# Reading a nanobody's interface, one swap at a time

The target is the ligand-binding domain of an AsnC/Lrp-type transcription regulator from *Rhizobium meliloti*.

Target sequence: MQAAHLVARFESGKTCDQIAPRVKAIPFVTRIDSLAGEIDLLVSVDADSIDSVEDVRRQVASVPGIATVTTALVLRRHL

The binder is a nanobody, numbered sequentially along the chain shown; this starting sequence is the first baseline: DVQLVESGGGLVQPGGSLRLSCAASESISSGLMMAWYRQGPGEQRELVAVILSSGQTKYADSVKGRFTISRDNAKNMVYLLMSNLRPEDTAVYYCNRYYSGPWGQGTQVTVSS

Everything below is computed, not measured: the structures come from a model, and the outcomes are predictions of binding based on how that model rates the interface.

## CDR2 and the target's P27 and F28

V50 sits in the binder's CDR2 and packs against the target's P27. What happens with V50->Y, which puts a large aromatic ring in place of a small nonpolar side chain? Computed binding goes down, so V50 stays. The model no longer settles on a trustworthy placement, so there are no new contacts to read. Perhaps the ring is too bulky for the space beside P27.

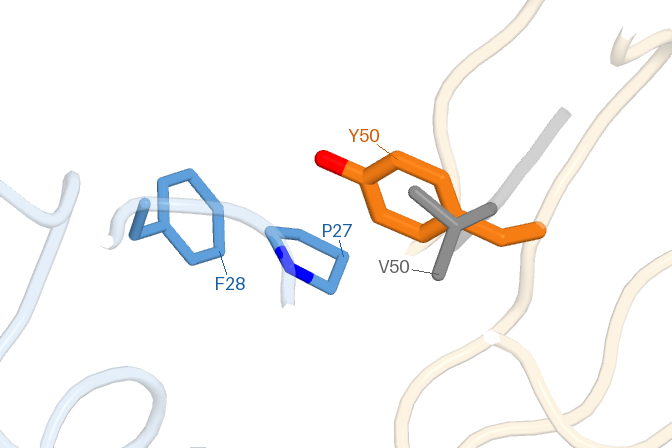
V50->Y up close: the old side chain in gray, the new one in orange, and the target's P27 and F28 in blue. In every panel, a dashed line is a polar contact in that particular model; some don't hold up in repeat predictions, and the text doesn't count them.

The next design changes two CDR2 residues together, S54->R + K58->D. The binder's S54 hydrogen-bonds to the target's D48 and S52, while K58 packs on the target's F28. How does exchanging the charges around this loop play out? The pair scores far below the baseline and is dropped. Its pose is too uncertain to interpret. One likely factor is that D58 brings a negative charge towards a part of the target that already holds acidic D48, but the two swaps can't be separated.

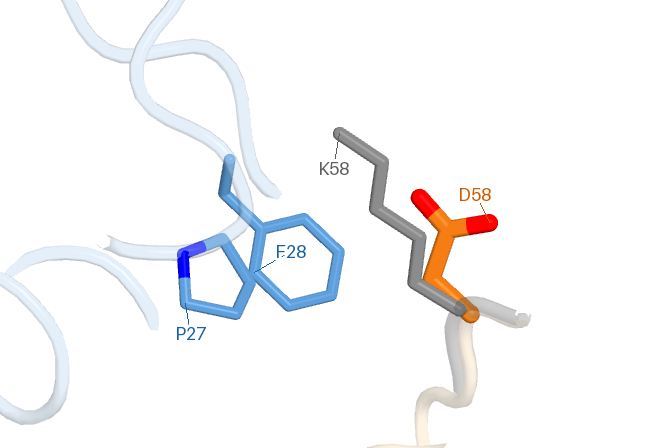
K58->D up close, laid onto the earlier design's pose, with the target's P27 and F28.

T57 lies between those positions and makes only slight contact with the target's F28. Does T57->A, which removes a hydroxyl, matter? Computed binding holds about level, and the baseline keeps T57. A57 grazes F28 just as lightly, which fits a position that contributes little.

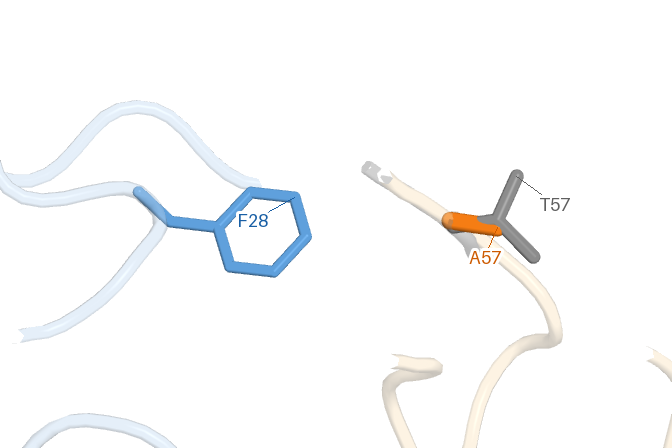
T57->A up close, with the target's F28.

The binder's L52 has more to do, packing on the target's F28, S52 and D55. What if L52->A trims it to a single methyl group? The design ranks lower than the baseline, and L52 remains. No dependable set of contacts replaces the old one. The likely reason is size: alanine offers much less nonpolar surface to pack with.

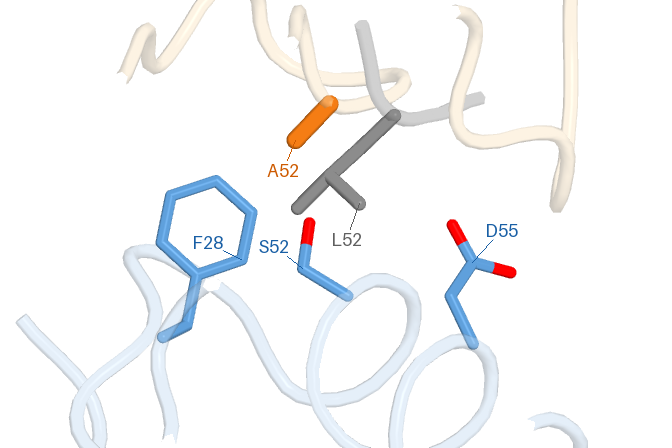
L52->A up close, with the target's F28, S52 and D55.

Now consider V50->M + S54->Y. V50 still packs on the target's P27, and S54 still hydrogen-bonds to the target's D48 and S52. Could a longer nonpolar side chain and an aromatic one do those jobs? Together they are expected to reduce affinity, and neither is kept. The model is unsure how this design would sit. Both new side chains are larger than the old ones, so crowding is a reasonable guess, though not one that assigns blame to either.

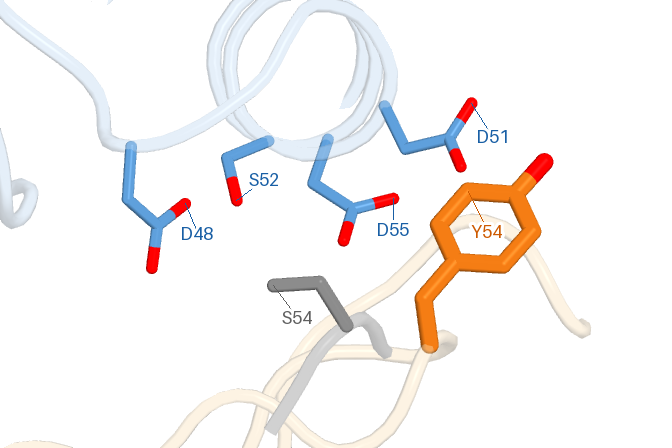
S54->Y up close, with the target's D48, D51, S52 and D55.

## CDR1 and CDR3 beside the target's Q59

Away from CDR2, the binder's L32 in CDR1 only brushes the target's R58. Y98 in CDR3 packs on the target's I26, P27 and Q59, and its side chain hydrogen-bonds to the backbone of A25. What does L32->N + Y98->F do, given that the second swap removes the hydroxyl? Computed binding goes up, and both swaps join the baseline. F98 keeps all three packing contacts and loses the bond to A25, while its backbone now hydrogen-bonds to Q59. N32 makes only light contact, with D55. The aromatic ring may matter more here than the hydroxyl, but the share owed to each swap is unknown.

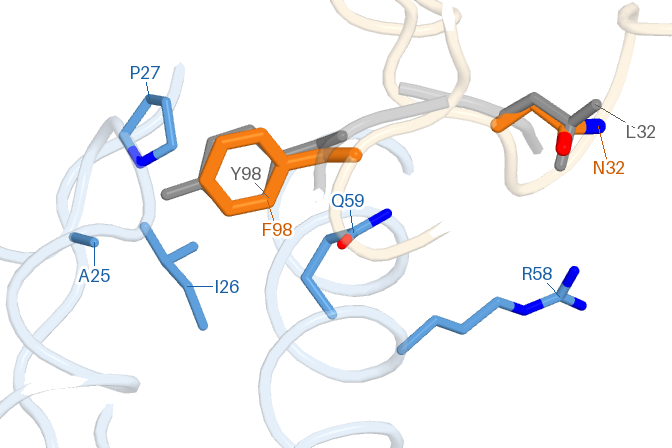
Y98->F and L32->N up close, with the target's A25, I26, P27, R58 and Q59.

## Along CDR2, from position 50 to 58

With N32 and F98 in place, the next design is L52->Y + S54->G. L52 packs on the target's F28 and S52, and S54 hydrogen-bonds to the target's D48 and S52. Can a tyrosine beside a glycine hold this stretch? It ranks much lower than the baseline, which is unchanged. The predicted placement can't be relied on. Glycine has no side chain to replace serine's hydrogen bonds, and tyrosine is bulkier than leucine; either could contribute.

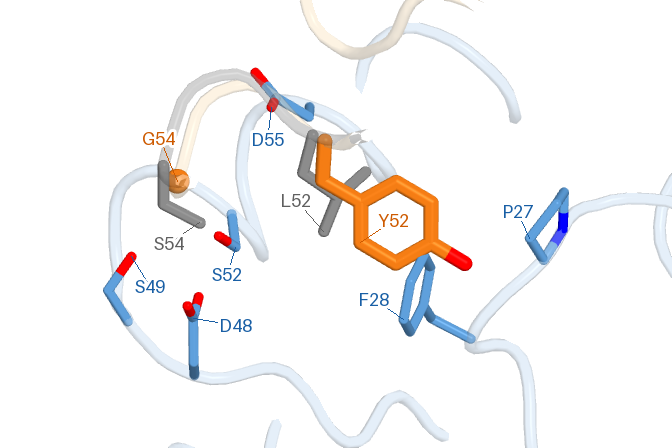
L52->Y and S54->G up close, laid onto the earlier design's pose, with the target's P27, F28, D48, S49, S52 and D55.

Back at position 50, V50 packs on the target's P27. How would V50->E, a charged side chain, fare there? Computed binding falls a long way, and V50 stays. No clear pose emerges. Glutamate's charge is probably a poor match for a nonpolar neighbor like P27.

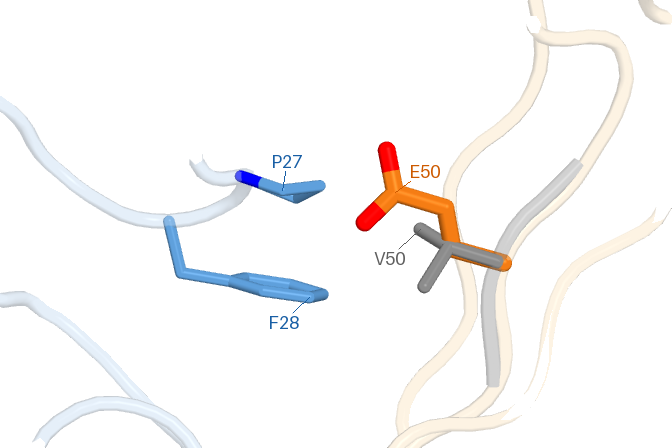
V50->E up close, laid onto the earlier design's pose, with the target's P27 and F28.

The following design, V50->Y + S54->D, touches the packing on the target's P27 and the hydrogen bonds to the target's D48 and S52 at once. Does an acid at 54 sit well alongside a tyrosine at 50? The design scores far below the baseline and is set aside. Its interface is left unresolved. D54 would bring negative charge near the target's own D48, a plausible source of repulsion, while Y50 adds bulk.

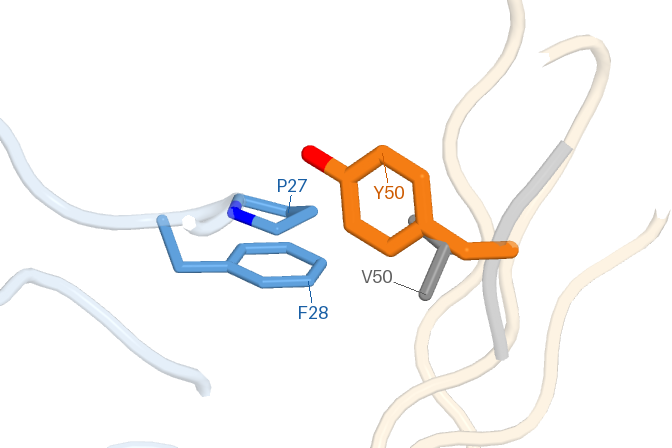
V50->Y up close, laid onto the earlier design's pose, with the target's P27 and F28.

S53 hydrogen-bonds to the target's D55 through both its backbone and its side chain, and K58 packs on the target's F28. What becomes of them in S53->R + K58->D? Affinity is expected to drop sharply, so neither swap is carried forward. The model offers no pose worth reading in detail. An arginine might have been attracted to D55, yet it is far larger than serine, and D58 reverses a charge at the same time.

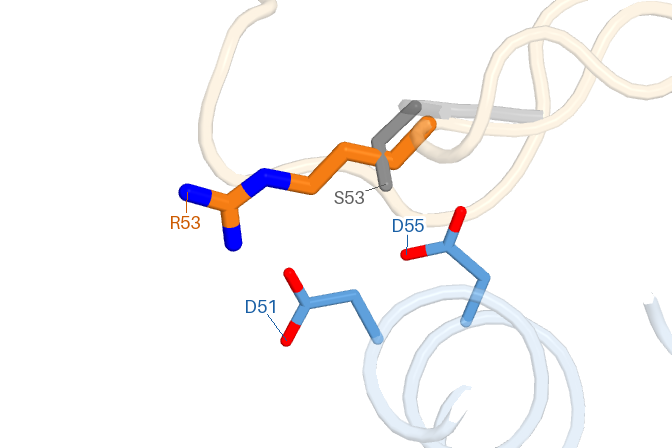
S53->R up close, laid onto the earlier design's pose, with the target's D51 and D55.

Q56 packs on the target's F28, A47 and D48 and hydrogen-bonds to the backbone of D48. F98 packs on the target's I26, P27 and Q59. What follows from shrinking both, with Q56->A + F98->S? The design ranks below the baseline, and both residues stay. Where the new side chains would settle is unclear. Alanine can't make glutamine's side-chain hydrogen bond, and serine lacks phenylalanine's ring, so both losses may count.

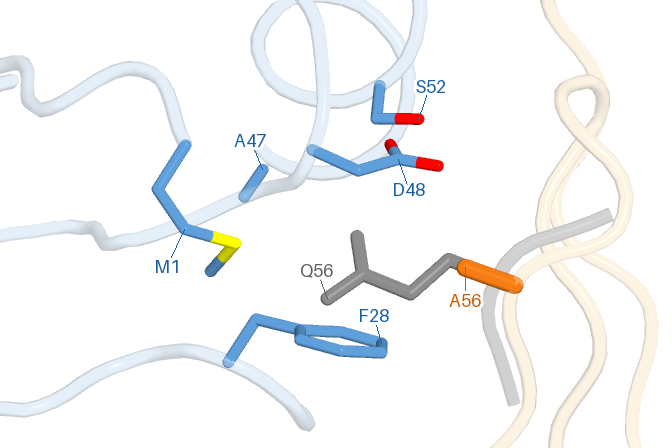
Q56->A up close, with the target's M1, F28, A47, D48 and S52.

Next come two neighbors, S53->N + S54->D. S53 bonds to the target's D55, and S54 to the target's D48 and S52. Is a polar replacement at each enough? Predicted binding is much weaker, and the serines remain. Again the contacts can't be traced. Both new residues are polar, so polarity alone doesn't seem sufficient; the added negative charge at 54, close to D48, is one possible problem.

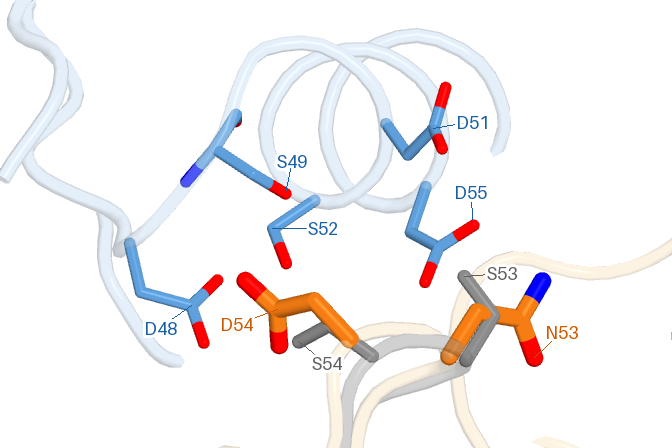
S54->D and S53->N up close, laid onto the earlier design's pose, with the target's D48, S49, D51, S52 and D55.

What about V50->P, a compact nonpolar residue in place of the valine that packs on the target's P27? This design scores above the baseline and takes its place. P50 packs on both P27 and F28, and the binder's M33 now reaches F28 too. A small nonpolar side chain appears to suit this spot.

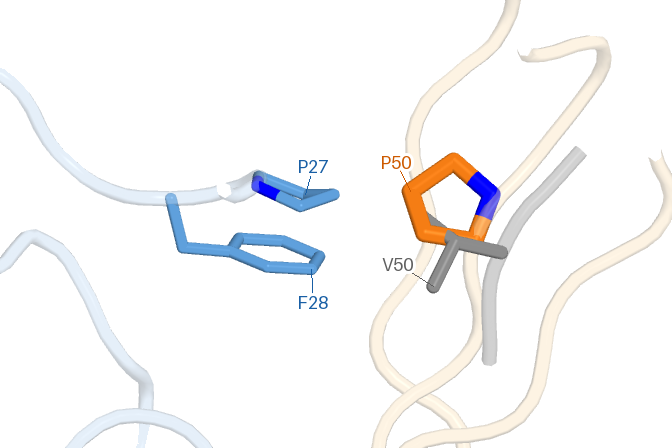
V50->P up close, with the target's P27 and F28.

## CDR1 at the target's D55 and R58

G31 hydrogen-bonds to the target's R58 through its backbone. With P50 now in the baseline, what does G31->I change? Computed binding goes up, and I31 is carried forward. Yet I31 itself has no lasting contact with the target, and the bond to R58 is gone. The gains are next door: N32 packs on the target's D55 and hydrogen-bonds to its backbone and to Q59. Elsewhere, M33 loses its packing on V56, and S54 its bond to D48. Better placement of N32 may explain the result, but I31's own contacts don't.

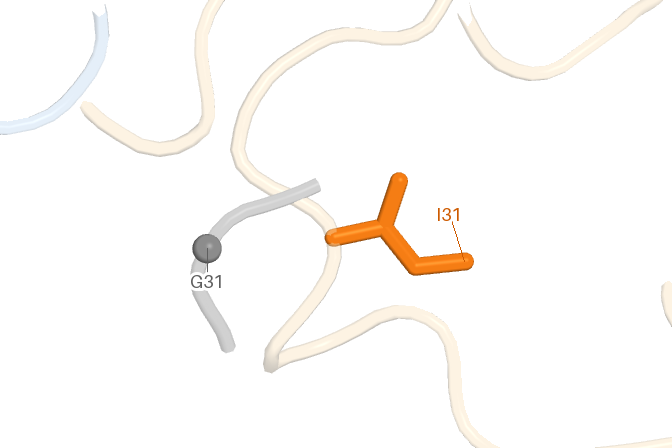
G31->I up close, with the old binder laid onto the new pose and no target residue close enough to be drawn.

## CDR2's polar end and the tip of CDR3

L52 now packs on the target's F28, S52, D55 and V56. Could L52->T, smaller and partly polar, take over? It ranks far below the baseline, and L52 stays. Here the new contacts are readable: T52 packs on F28 and D48 and hydrogen-bonds to D48, but the pose shifts and N32 exchanges its earlier bonds for others, to S52 and D55. One hydrogen bond probably doesn't repay the lost nonpolar packing.

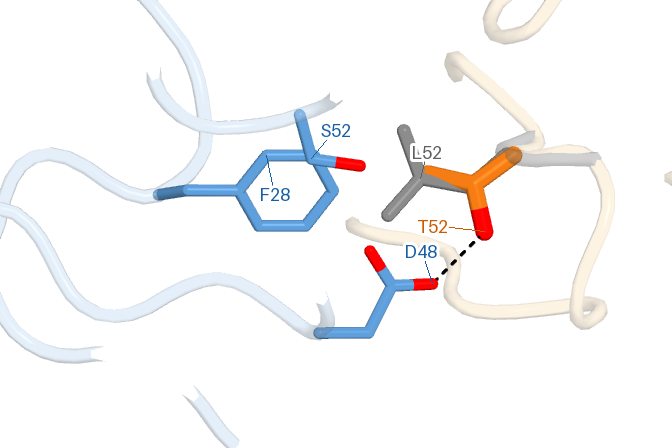
L52->T up close, with the old binder laid onto the new pose and the target's F28, D48 and S52.

Q56 now packs on the target's F28, A47, D48 and S52, and hydrogen-bonds to S52 and to the backbone of D46 and D48. Does Q56->Y serve as well? Computed binding goes down, leaving Q56 in place. Y56 keeps all the packing but none of the hydrogen bonds, which suggests that those bonds matter.

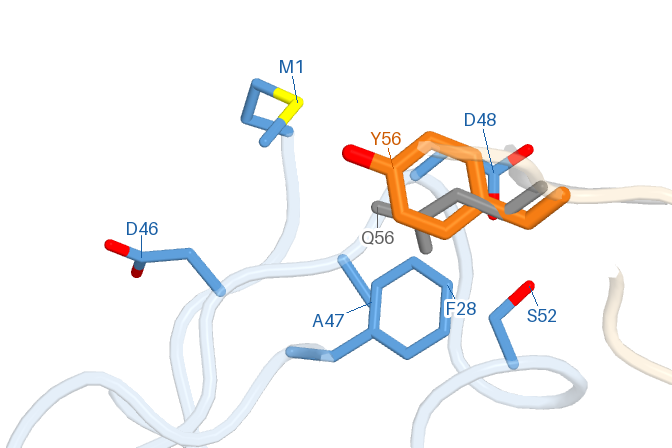
Q56->Y up close, with the target's M1, F28, D46, A47, D48 and S52.

The next design is T57->A + Y99->G. T57 barely meets the target's F28, while Y99 in CDR3 packs on the target's A25. What does removing most of both side chains do? The pair is expected to enhance affinity, and both swaps enter the baseline. A57 still only skims F28, and G99 has no steady contact. Meanwhile K58 packs on the target's D46 and forms a salt bridge with it, although Q56 loses its packing on S52. T57->A made little difference alone on an earlier baseline, so Y99->G may matter more, but this isn't isolated.

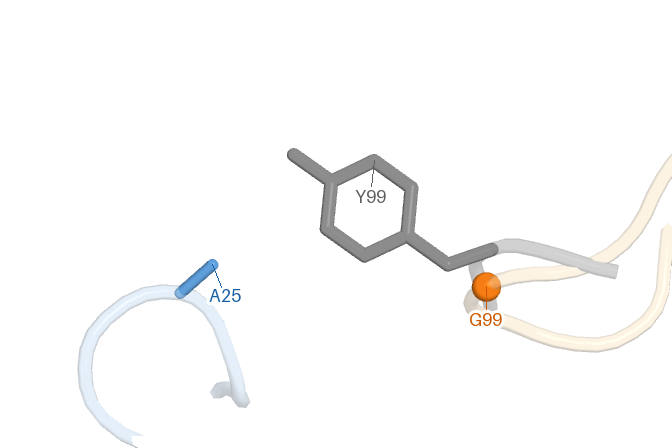
Y99->G up close, with the target's A25.

That last baseline is the best design overall, predicted to bind far better than the start. It carries G31->I, L32->N, V50->P, T57->A, Y98->F and Y99->G: DVQLVESGGGLVQPGGSLRLSCAASESISSINMMAWYRQGPGEQRELVAPILSSGQAKYADSVKGRFTISRDNAKNMVYLLMSNLRPEDTAVYYCNRFGSGPWGQGTQVTVSS

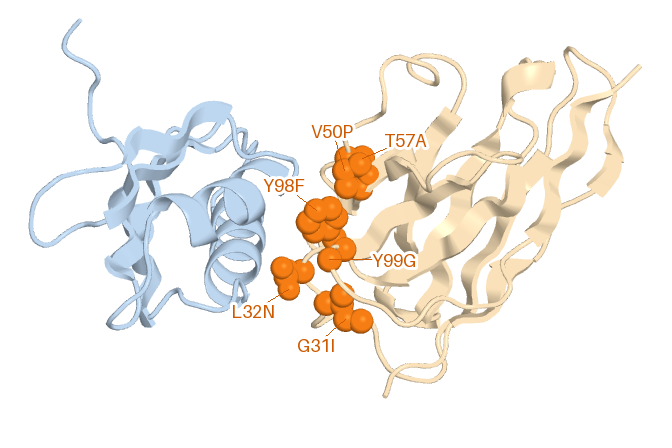
The whole final complex, with the target in pale blue, the binder in pale orange, and the side chains that differ from the start as orange spheres.

## What this target wants from a binder

The predictions favor a nonpolar core facing the target's P27 and F28. Position 50 wants something compact and nonpolar: proline does best, while tyrosine and glutamate both lose ground alone. Position 52 wants leucine's full size, since alanine and threonine each fall short. Position 98 does well with an aromatic ring, though its swaps were only tried in pairs. M33 packs here too, but was never changed.

Around that core, the predictions favor polar partners for the target's helix and acidic loop. Glutamine suits 56, where tyrosine keeps the packing but not the hydrogen bonds. Lysine at 58 can pair with the target's D46, and aspartate there appears only in designs that fare much worse. Serines at 53 and 54 look worth keeping, though every swap at either came with another. N32 bonds with the target's D55 and Q59 in the final design.

Position 57 seems tolerant, and 99 may not need a large side chain. What the predictions advise against is charge at 50, lost nonpolar surface at 52 and, more tentatively, added negative charge at 54 or 58, near the target's own acids.